Target, a DUF2867 domain-containing protein from Chryseobacterium: MLKIPEKSLLNNQHFDYGDSFVKKFIHKDQNLNSGQIGKLFFTSSSTWIKKLFSLRNRIVKIFGLKIPEGQNEHATDLKYEPGDQIGLFKIFNKTHNEIIIGEDDSHLNFRVSLLLDDHNSLNKKRKLTITTLVQYNNWWGRLYFFPVKPFHKIIVAAKIDAIIKNL

Starting design, a 68-residue minibinder: QPPFDVYESEGDVFEELLRQDPETRAAVEAMERALAAFEAAGDDDDDGSGISEAEFEAQLLSPFKKVR

Backbone model:
């Protein structure tokens, strides 16, 4: 059974693993759009993700590994247009209700869709769906993603809650 | 047909994830145990390493890509 929202631009994409996190919420501003959601995806914070940061940092210290530095972009200043780069994320597509971000590497490709529903304007009920698709480029990508998957889920689930909390 | 997981809630989606997914719940429990052990060592480096939470997700999913 296909679980990707029918209106998503990710529909019909090939993938080896996918998930969707769906949050139903009440919001009084009917003009909410994908740009606002994208901005909150990059700027909101969560206690669970801070715990993951702490864990990663301690593991890196124990093994003497170097923490990769990301570019902290000016997320509030960006237009979030296709082709833009925000750290490791590329913007692949954008509509009024959906923004698609992701990256490709030698082992796997991923896409994340942030999709707002176009629900009935007679009430304030809204739905945000974050869909992640992963495509393996080789066997090592499949092996790598297996232990990473639960931590990816922690991050996305915490992030969707944080996005809605900060609307 | 590829695996596809769905987690939906009108409330806390994180709690719904933990309810439905034992592997993720075990990972959360293991993380909390590890952090408690590290707290006994008295060092908590939580400056975020200069990256956003969204960037952390990208690094997790795409670890071999160079940052621009």
């Amino acid at each position: 059974m296909l679980k990707i929202p029918e209106k998503s631009l990710l529909n019909n994409q090939h993938f080896d693993y996918g998930d969707s996190f769906v949050k139903k919420f009440i919001h009084k501003d009917q003009n909410l759009n994908s740009g606002q959601i994208g901005k909150l995806f990059f700027t909101s914070s969560s206690t669970w993700i801070k715990k993951l940061f702490s864990l990663r940092n301690r593991i890196v210290k124990i093994f003497g590994l170097k923490i990769p530095e990301g570019q902290n972009e000016h997320a509030t200043d960006l237009k979030y247009e296709p082709g833009d780069q925000i750290g490791l994320f590329k913007i692949f597509n954008k509509t009024h209700n959906e923004i698609i971000i992701g990256e490709d590497d030698s082992h796997l490709n991923f896409r994340v869709s942030l999709l707002l529903d176009d629900h009935n304007s007679l009430n304030k009920k809204r739905k945000l769906t974050i869909t992640t698709l992963v495509q393996y480029n080789n066997w090592w990508g499949r092996l790598y993603f297996f232990p990473v998957k639960p931590f990816h889920k922690i991050i996305v689930a915490a992030k969707i809650d944080a996005i809605i909390k900060n609307l | 047909q590829p695996p596809f997981d769905v987690y939906e809630s009108e409330g806390d989606v994180f709690e719904e994830l933990l309810r439905q997914d034992p592997e993720t719940r075990a990972a959360v429990e293991a993380m909390e145990r590890a952090l408690a052990a590290f707290e006994a060592a008295g060092d908590d480096d939580d400056d975020g390493s200069g990256i956003s939470e969204a960037e952390f997700e990208a690094q997790l999913l795409s670890p071999f890509k160079k940052v621009r």

The site has three parts. The binder's opening strand pairs with a target strand running from Gly18 to Lys24. Its first two helices cover a largely nonpolar surface that includes target Trp48, Leu55 and Ile154. Its third helix and tail lie among target Phe53, Leu88, Phe89, Phe110 and His152.

All structures and binding outcomes here are computed, and none has been tested by experiment. Each mutant is compared with the parent, the best design up to that point.

## Mutant 1

F4I + L35E + V67I leaves predicted binding about the same. Binder Ile4 keeps most of the phenylalanine's contacts, trading target Ser20 and Thr131 for Leu2. Glu35 gives up the leucine's packing on target Lys51, Ser54 and Leu55, while Ile67 rests on target Leu88 as valine did. The set is tolerated but not kept.

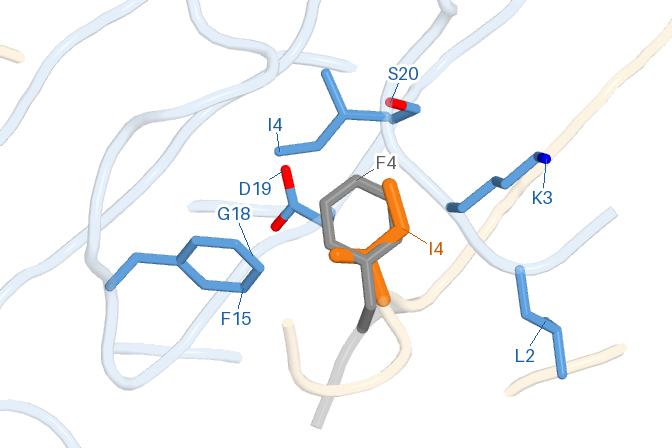
F4I beside target Lys3, Ile4 and Phe15, with the old side chain gray, the new one orange and target residues blue. The close-ups each come from a single predicted structure, whose polar contacts are dashed; the text goes by what most predictions agree on, which may be fewer bonds.

## Mutant 2

I51A comes out level in the prediction. The binder's loop isoleucine lies against target Phe53 and Gly70, whereas alanine only grazes Phe53. That packing seems dispensable, but the parent stays.

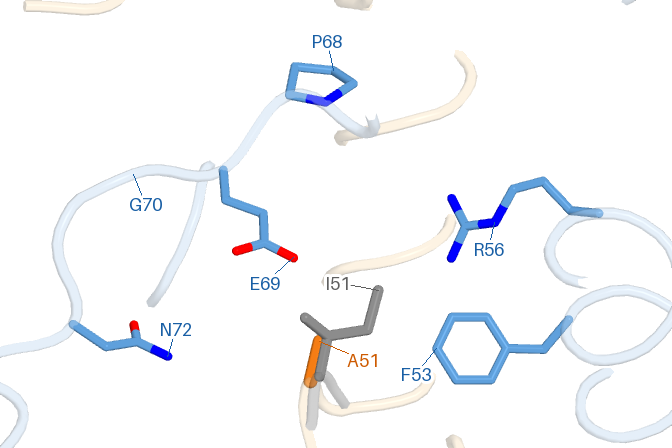
I51A near target Phe53 and Gly70.

## Mutant 3

With S62H, predicted binding hardly moves. Histidine keeps the serine's hydrogen bond to target Asp105, adds one to the Glu103 backbone and reaches Leu108. Extra contacts alone are evidently not enough, and the substitution is dropped.

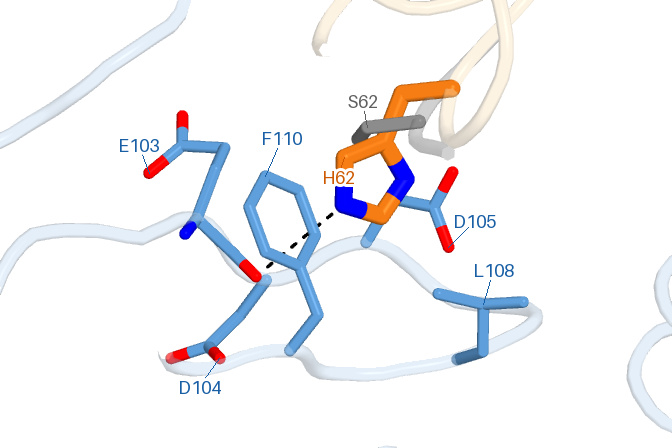
S62H among target Glu103, Asp105, Leu108 and Phe110.

## Mutant 4

E55L also ties with the parent in the prediction and is not kept. In binder helix 3, glutamate hydrogen-bonds to the backbone of target Leu88. Leucine cannot, and instead packs on target Phe42, Asn72 and Ile86, perhaps an even exchange.

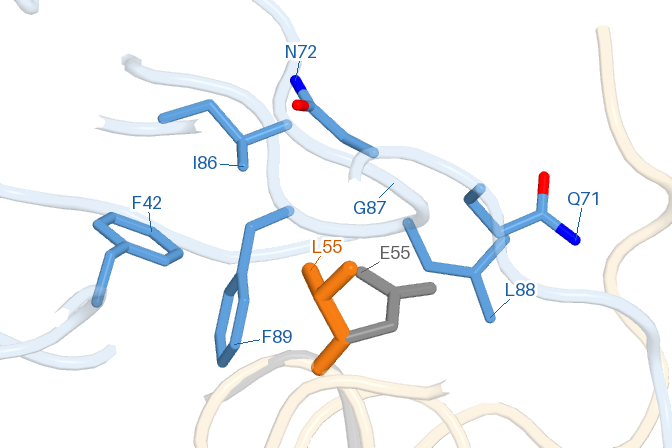
E55L with target Phe42, Ile86 and Leu88.

## Mutant 5

A58Y makes no appreciable difference to predicted binding. Tyrosine retains the alanine's contacts with target Leu88 and Phe89, reaches Phe110 and hydrogen-bonds to Glu103. Binder Gln59 and Lys65 meanwhile lose touch with target Leu88, which may cancel any gain. Alanine stays.

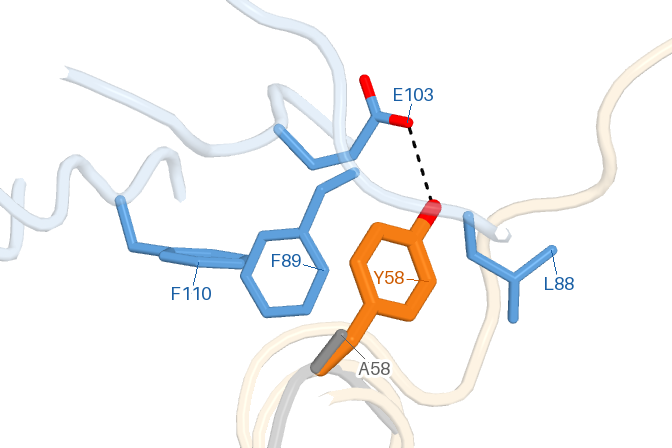
A58Y against target Leu88, Phe89, Glu103 and Phe110.

## Mutant 6

L17E is predicted to diminish binding. The leucine in binder helix 1 packs on target Phe21, Lys153 and Ala157, while glutamate makes no lasting contact. The neighboring binder strand also loses a salt bridge to target Lys153 and a backbone hydrogen bond to Lys24. Leu17, which is retained, probably provides a nonpolar anchor that a charged group cannot replace.

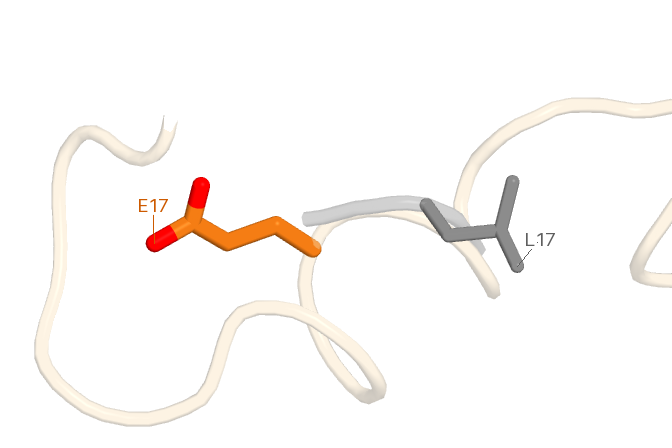
L17E, with the old binder laid onto the new pose and no target residue near enough to draw.

## Mutant 7

The prediction for E10D is essentially unchanged. The shorter acid in this binder loop scarcely reaches target Lys24, on which glutamate packs, so that contact appears to matter little. The parent stands.

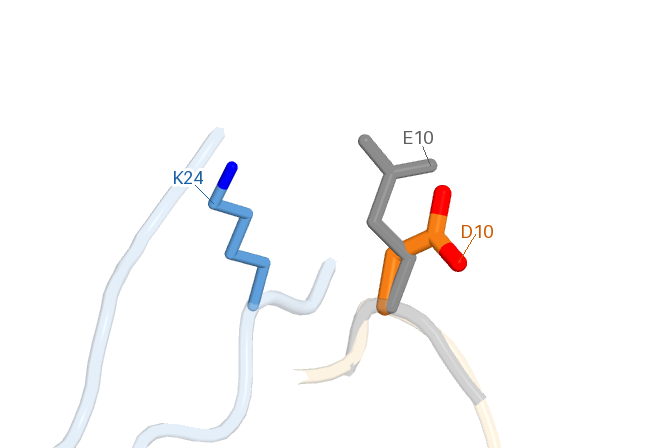
E10D next to target Lys24.

## Mutant 8

S62L is predicted to boost binding. Just past binder helix 3, leucine gives up the serine's hydrogen bond to target Asp105 but packs on Glu103, Asp105, Leu108 and Phe110. Histidine reached these residues too without benefit, so the advantage probably lies in placing a nonpolar side chain against target Leu108 and Phe110. This mutant becomes the parent.

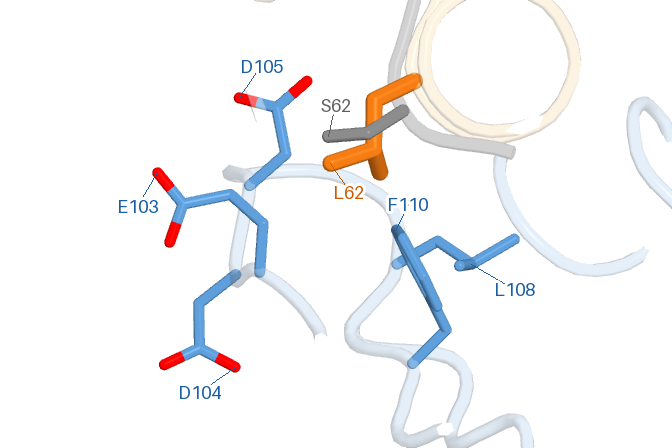
S62L with target Glu103, Asp105, Leu108 and Phe110.

## Mutant 9

E55Q neither gains nor loses in the prediction. Glutamine preserves the hydrogen bond to the target Leu88 backbone and adds another to the Ile86 backbone. With glutamate, leucine and glutamine faring alike, binder position 55 looks permissive. The parent is unchanged.

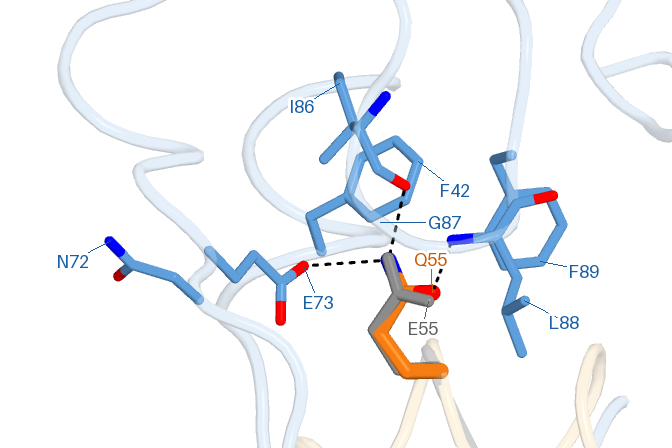
E55Q beside target Ile86, Gly87 and Leu88.

## Mutant 10

F4K + L17D + F56D comes out far behind in the prediction and is discarded. Three nonpolar binder residues become charged, and the pose shifts. Lys4 and Asp17 have no stable target contacts. Asp56 touches only target Phe53, where phenylalanine also packed on Leu52, Arg56 and Ile155. The loss at position 17 echoes L17E, but the blame cannot be apportioned.

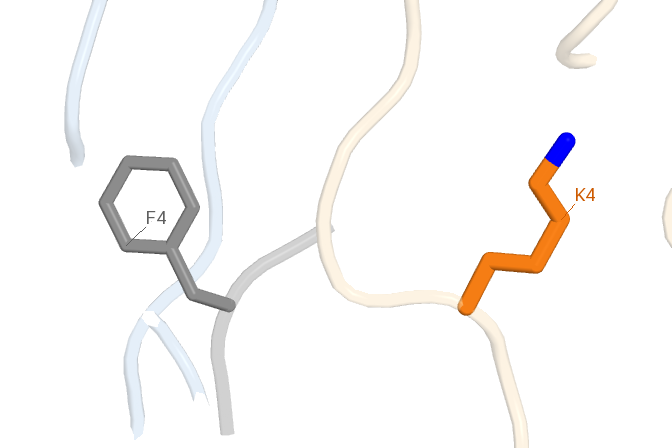
F4K, with the old binder laid onto the new pose and no target residue within drawing range.

## Mutant 11

For F38A + E53D + E57W, predicted binding holds steady. Binder Trp57 keeps the glutamate's hydrogen bond to target His152 and extends to Phe41, Phe89, Val112 and Val156. Ala38 loses target Ile62, and Asp53 keeps the salt bridge to target Lys159 but not the hydrogen bond to Ser45. Gains and losses may offset each other, and none of the three is kept.

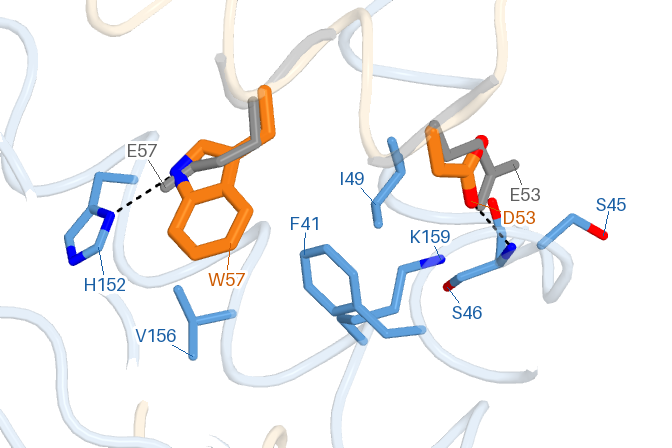
E53D and E57W with target Phe41, Ser45, His152 and Lys159.

## Mutant 12

F14Y + A34M + L61Y falls behind the parent in the prediction. Binder Tyr14 hydrogen-bonds to target Trp48 but loses the phenylalanine's packing on Ile154 and Ala158. Met34 settles on target Leu55, and Tyr61 adds a hydrogen bond to target His152. The new hydroxyls may fit poorly in these mostly nonpolar surroundings, though no substitution is tested alone. The set is dropped.

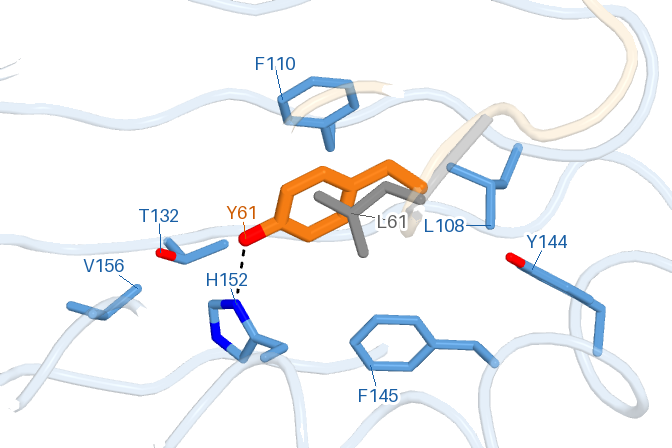
L61Y among target Phe110, Phe145 and His152.

## Mutant 13

Y7K + F14Y + F56E is predicted to diminish binding sharply. The pose shifts, and although binder Lys7 preserves the strand pairing, it loses the tyrosine's contacts with target Lys153, a like charge. Tyr14 again loses target Ala158, and Glu56 merely brushes target Phe53. Both mutants with an acid at position 56 fare very badly, suggesting a need for nonpolar bulk there, but both carry other changes. The parent stays.

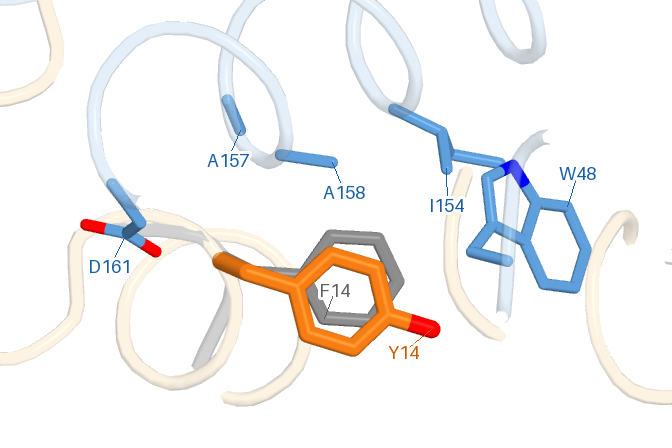
F14Y with target Trp48, Ile154, Ala157 and Ala158.

## Mutant 14

D5P + E53D + L62N comes out behind in the prediction and is set aside. Proline lacks a backbone NH, and binder position 5 loses its backbone bond to target Gly18, along with the aspartate's bonds to Tyr17 and Lys153. Asn62 hydrogen-bonds to target Asp105 but leaves Leu108. Either could explain the decline, while Asp53 behaves much as it did in mutant 11.

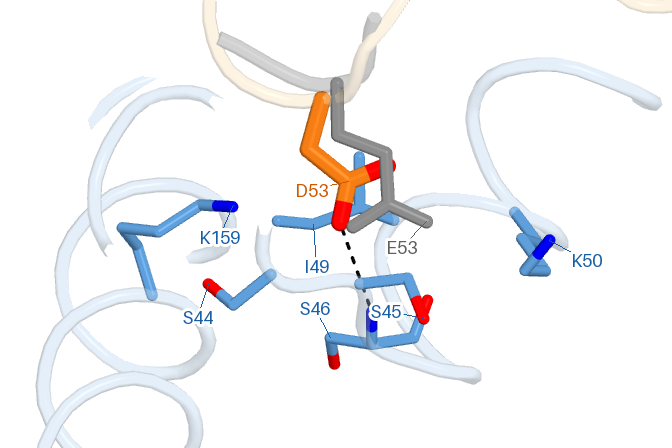
E53D near target Ser45, Ser46, Ile49 and Lys159.

## Mutant 15

D43V + E55Q + E57Y comes out ahead in the prediction and becomes the parent. Binder Tyr57 keeps the hydrogen bond to target His152 and adds packing on Phe41, Phe89 and Val156, surroundings that suit an aromatic ring. Val43 packs on target Arg58, which aspartate hardly reached, and Gln55 again bonds to the target backbone at Ile86 and Leu88.

E55Q alone was neutral, which points toward the other two substitutions or the combination. Tyr57 cannot be credited by itself, especially as tryptophan made similar contacts in a mutant that only tied.

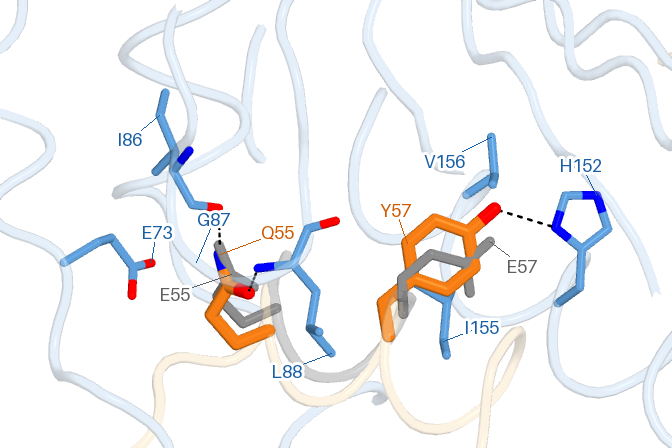
E55Q and E57Y with target Ile86, Leu88, His152 and Val156.

## Mutant 16

M31F is predicted to diminish binding. In binder helix 2, phenylalanine keeps the methionine's contacts with target Trp48, Lys51, Leu52 and Leu55 and adds Phe151, so the contacts do not explain the result. A flexible chain may simply fit better than a rigid ring. Methionine stays.

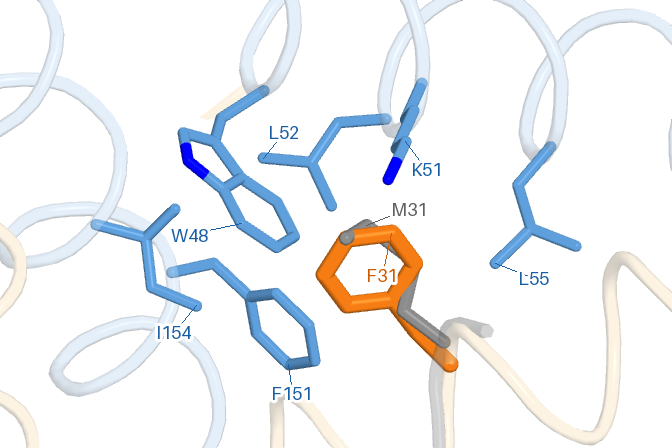
M31F surrounded by target Trp48, Leu52, Leu55 and Phe151.

## Mutant 17

The prediction puts P3E + G50A + F56L behind the parent, so it is not kept. Binder Glu3 gains a salt bridge to target Lys149 and a backbone bond to Asp16, while Ala50 only skims the target loop around Gln71. Leu56 holds target Phe53 but loses Leu52 and Arg56. Even a nonpolar replacement may be too small here, although the other substitutions could contribute.

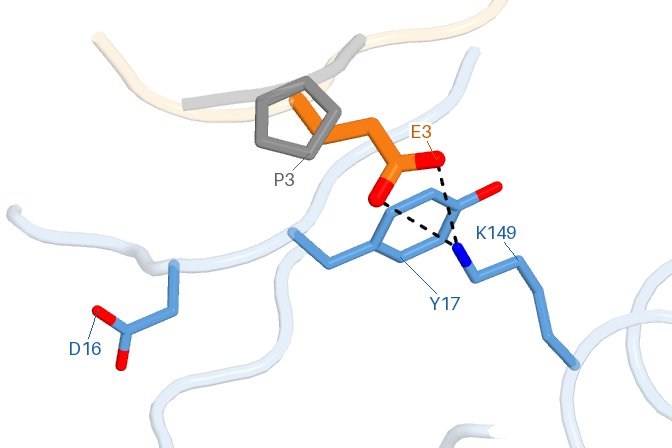
P3E with target Asp16, Tyr17 and Lys149.

## Mutant 18

E32G leaves predicted binding where it was. Glycine removes binder helix 2's salt bridge to target Lys51 and some packing on Trp48, so neither seems essential. The parent is retained.

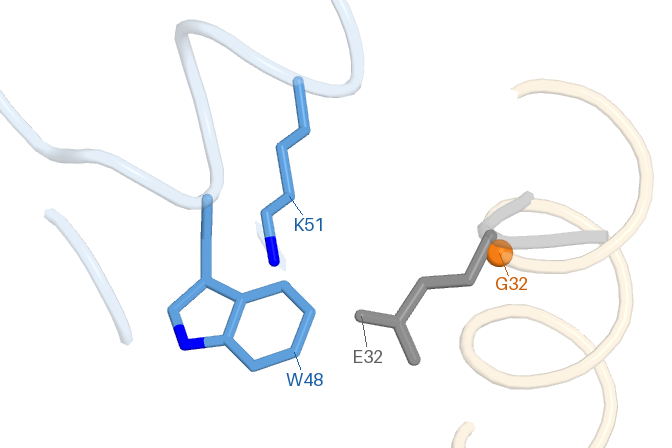
E32G beside target Trp48 and Lys51.

## What the predictions favor

The best design is mutant 15, which carries D43V + E55Q + E57Y + S62L. It comes out far ahead of the starting design in the prediction, with a confidently modelled interface.

Its sequence: QPPFDVYESEGDVFEELLRQDPETRAAVEAMERALAAFEAAGVDDDDGSGISEAQFYAQLLLPFKKVR

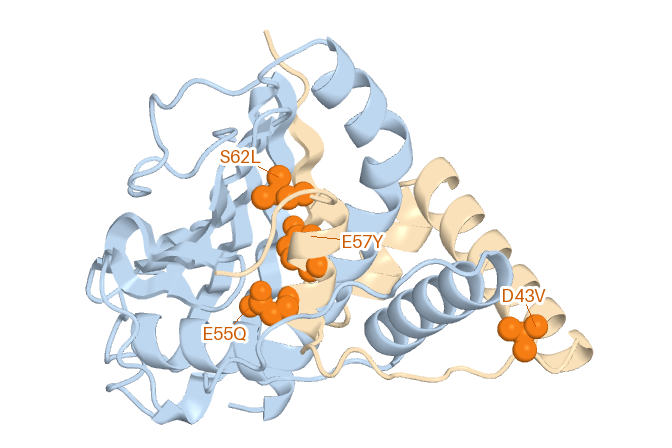
The final complex, with the target pale blue, the binder pale orange and side chains that differ from the start as orange spheres.

The predictions favor a binder that pairs with the target's strand and covers the neighboring nonpolar patches with well-fitted side chains. Single substitutions give the clearest guidance: leucine at binder position 17 against target Phe21 and Ala157, methionine rather than phenylalanine at 31 against target Trp48 and Leu55, and leucine at 62 against target Leu108 and Phe110.

Combined substitutions suggest, less firmly, that the binder should keep Phe14, Phe56 and Leu61 for nonpolar packing, and Asp5 and Tyr7 along the strand by target Lys153. They also support Tyr57 beside target His152, together with Val43 on target Arg58. Binder positions 10, 32, 51, 55 and 58 tolerate the changes tried.

The modelled losses argue against acids at binder position 17 and probably 56, and tentatively against proline within the pairing strand. Extra hydrogen bonds or larger side chains do not reliably improve predicted binding to this target.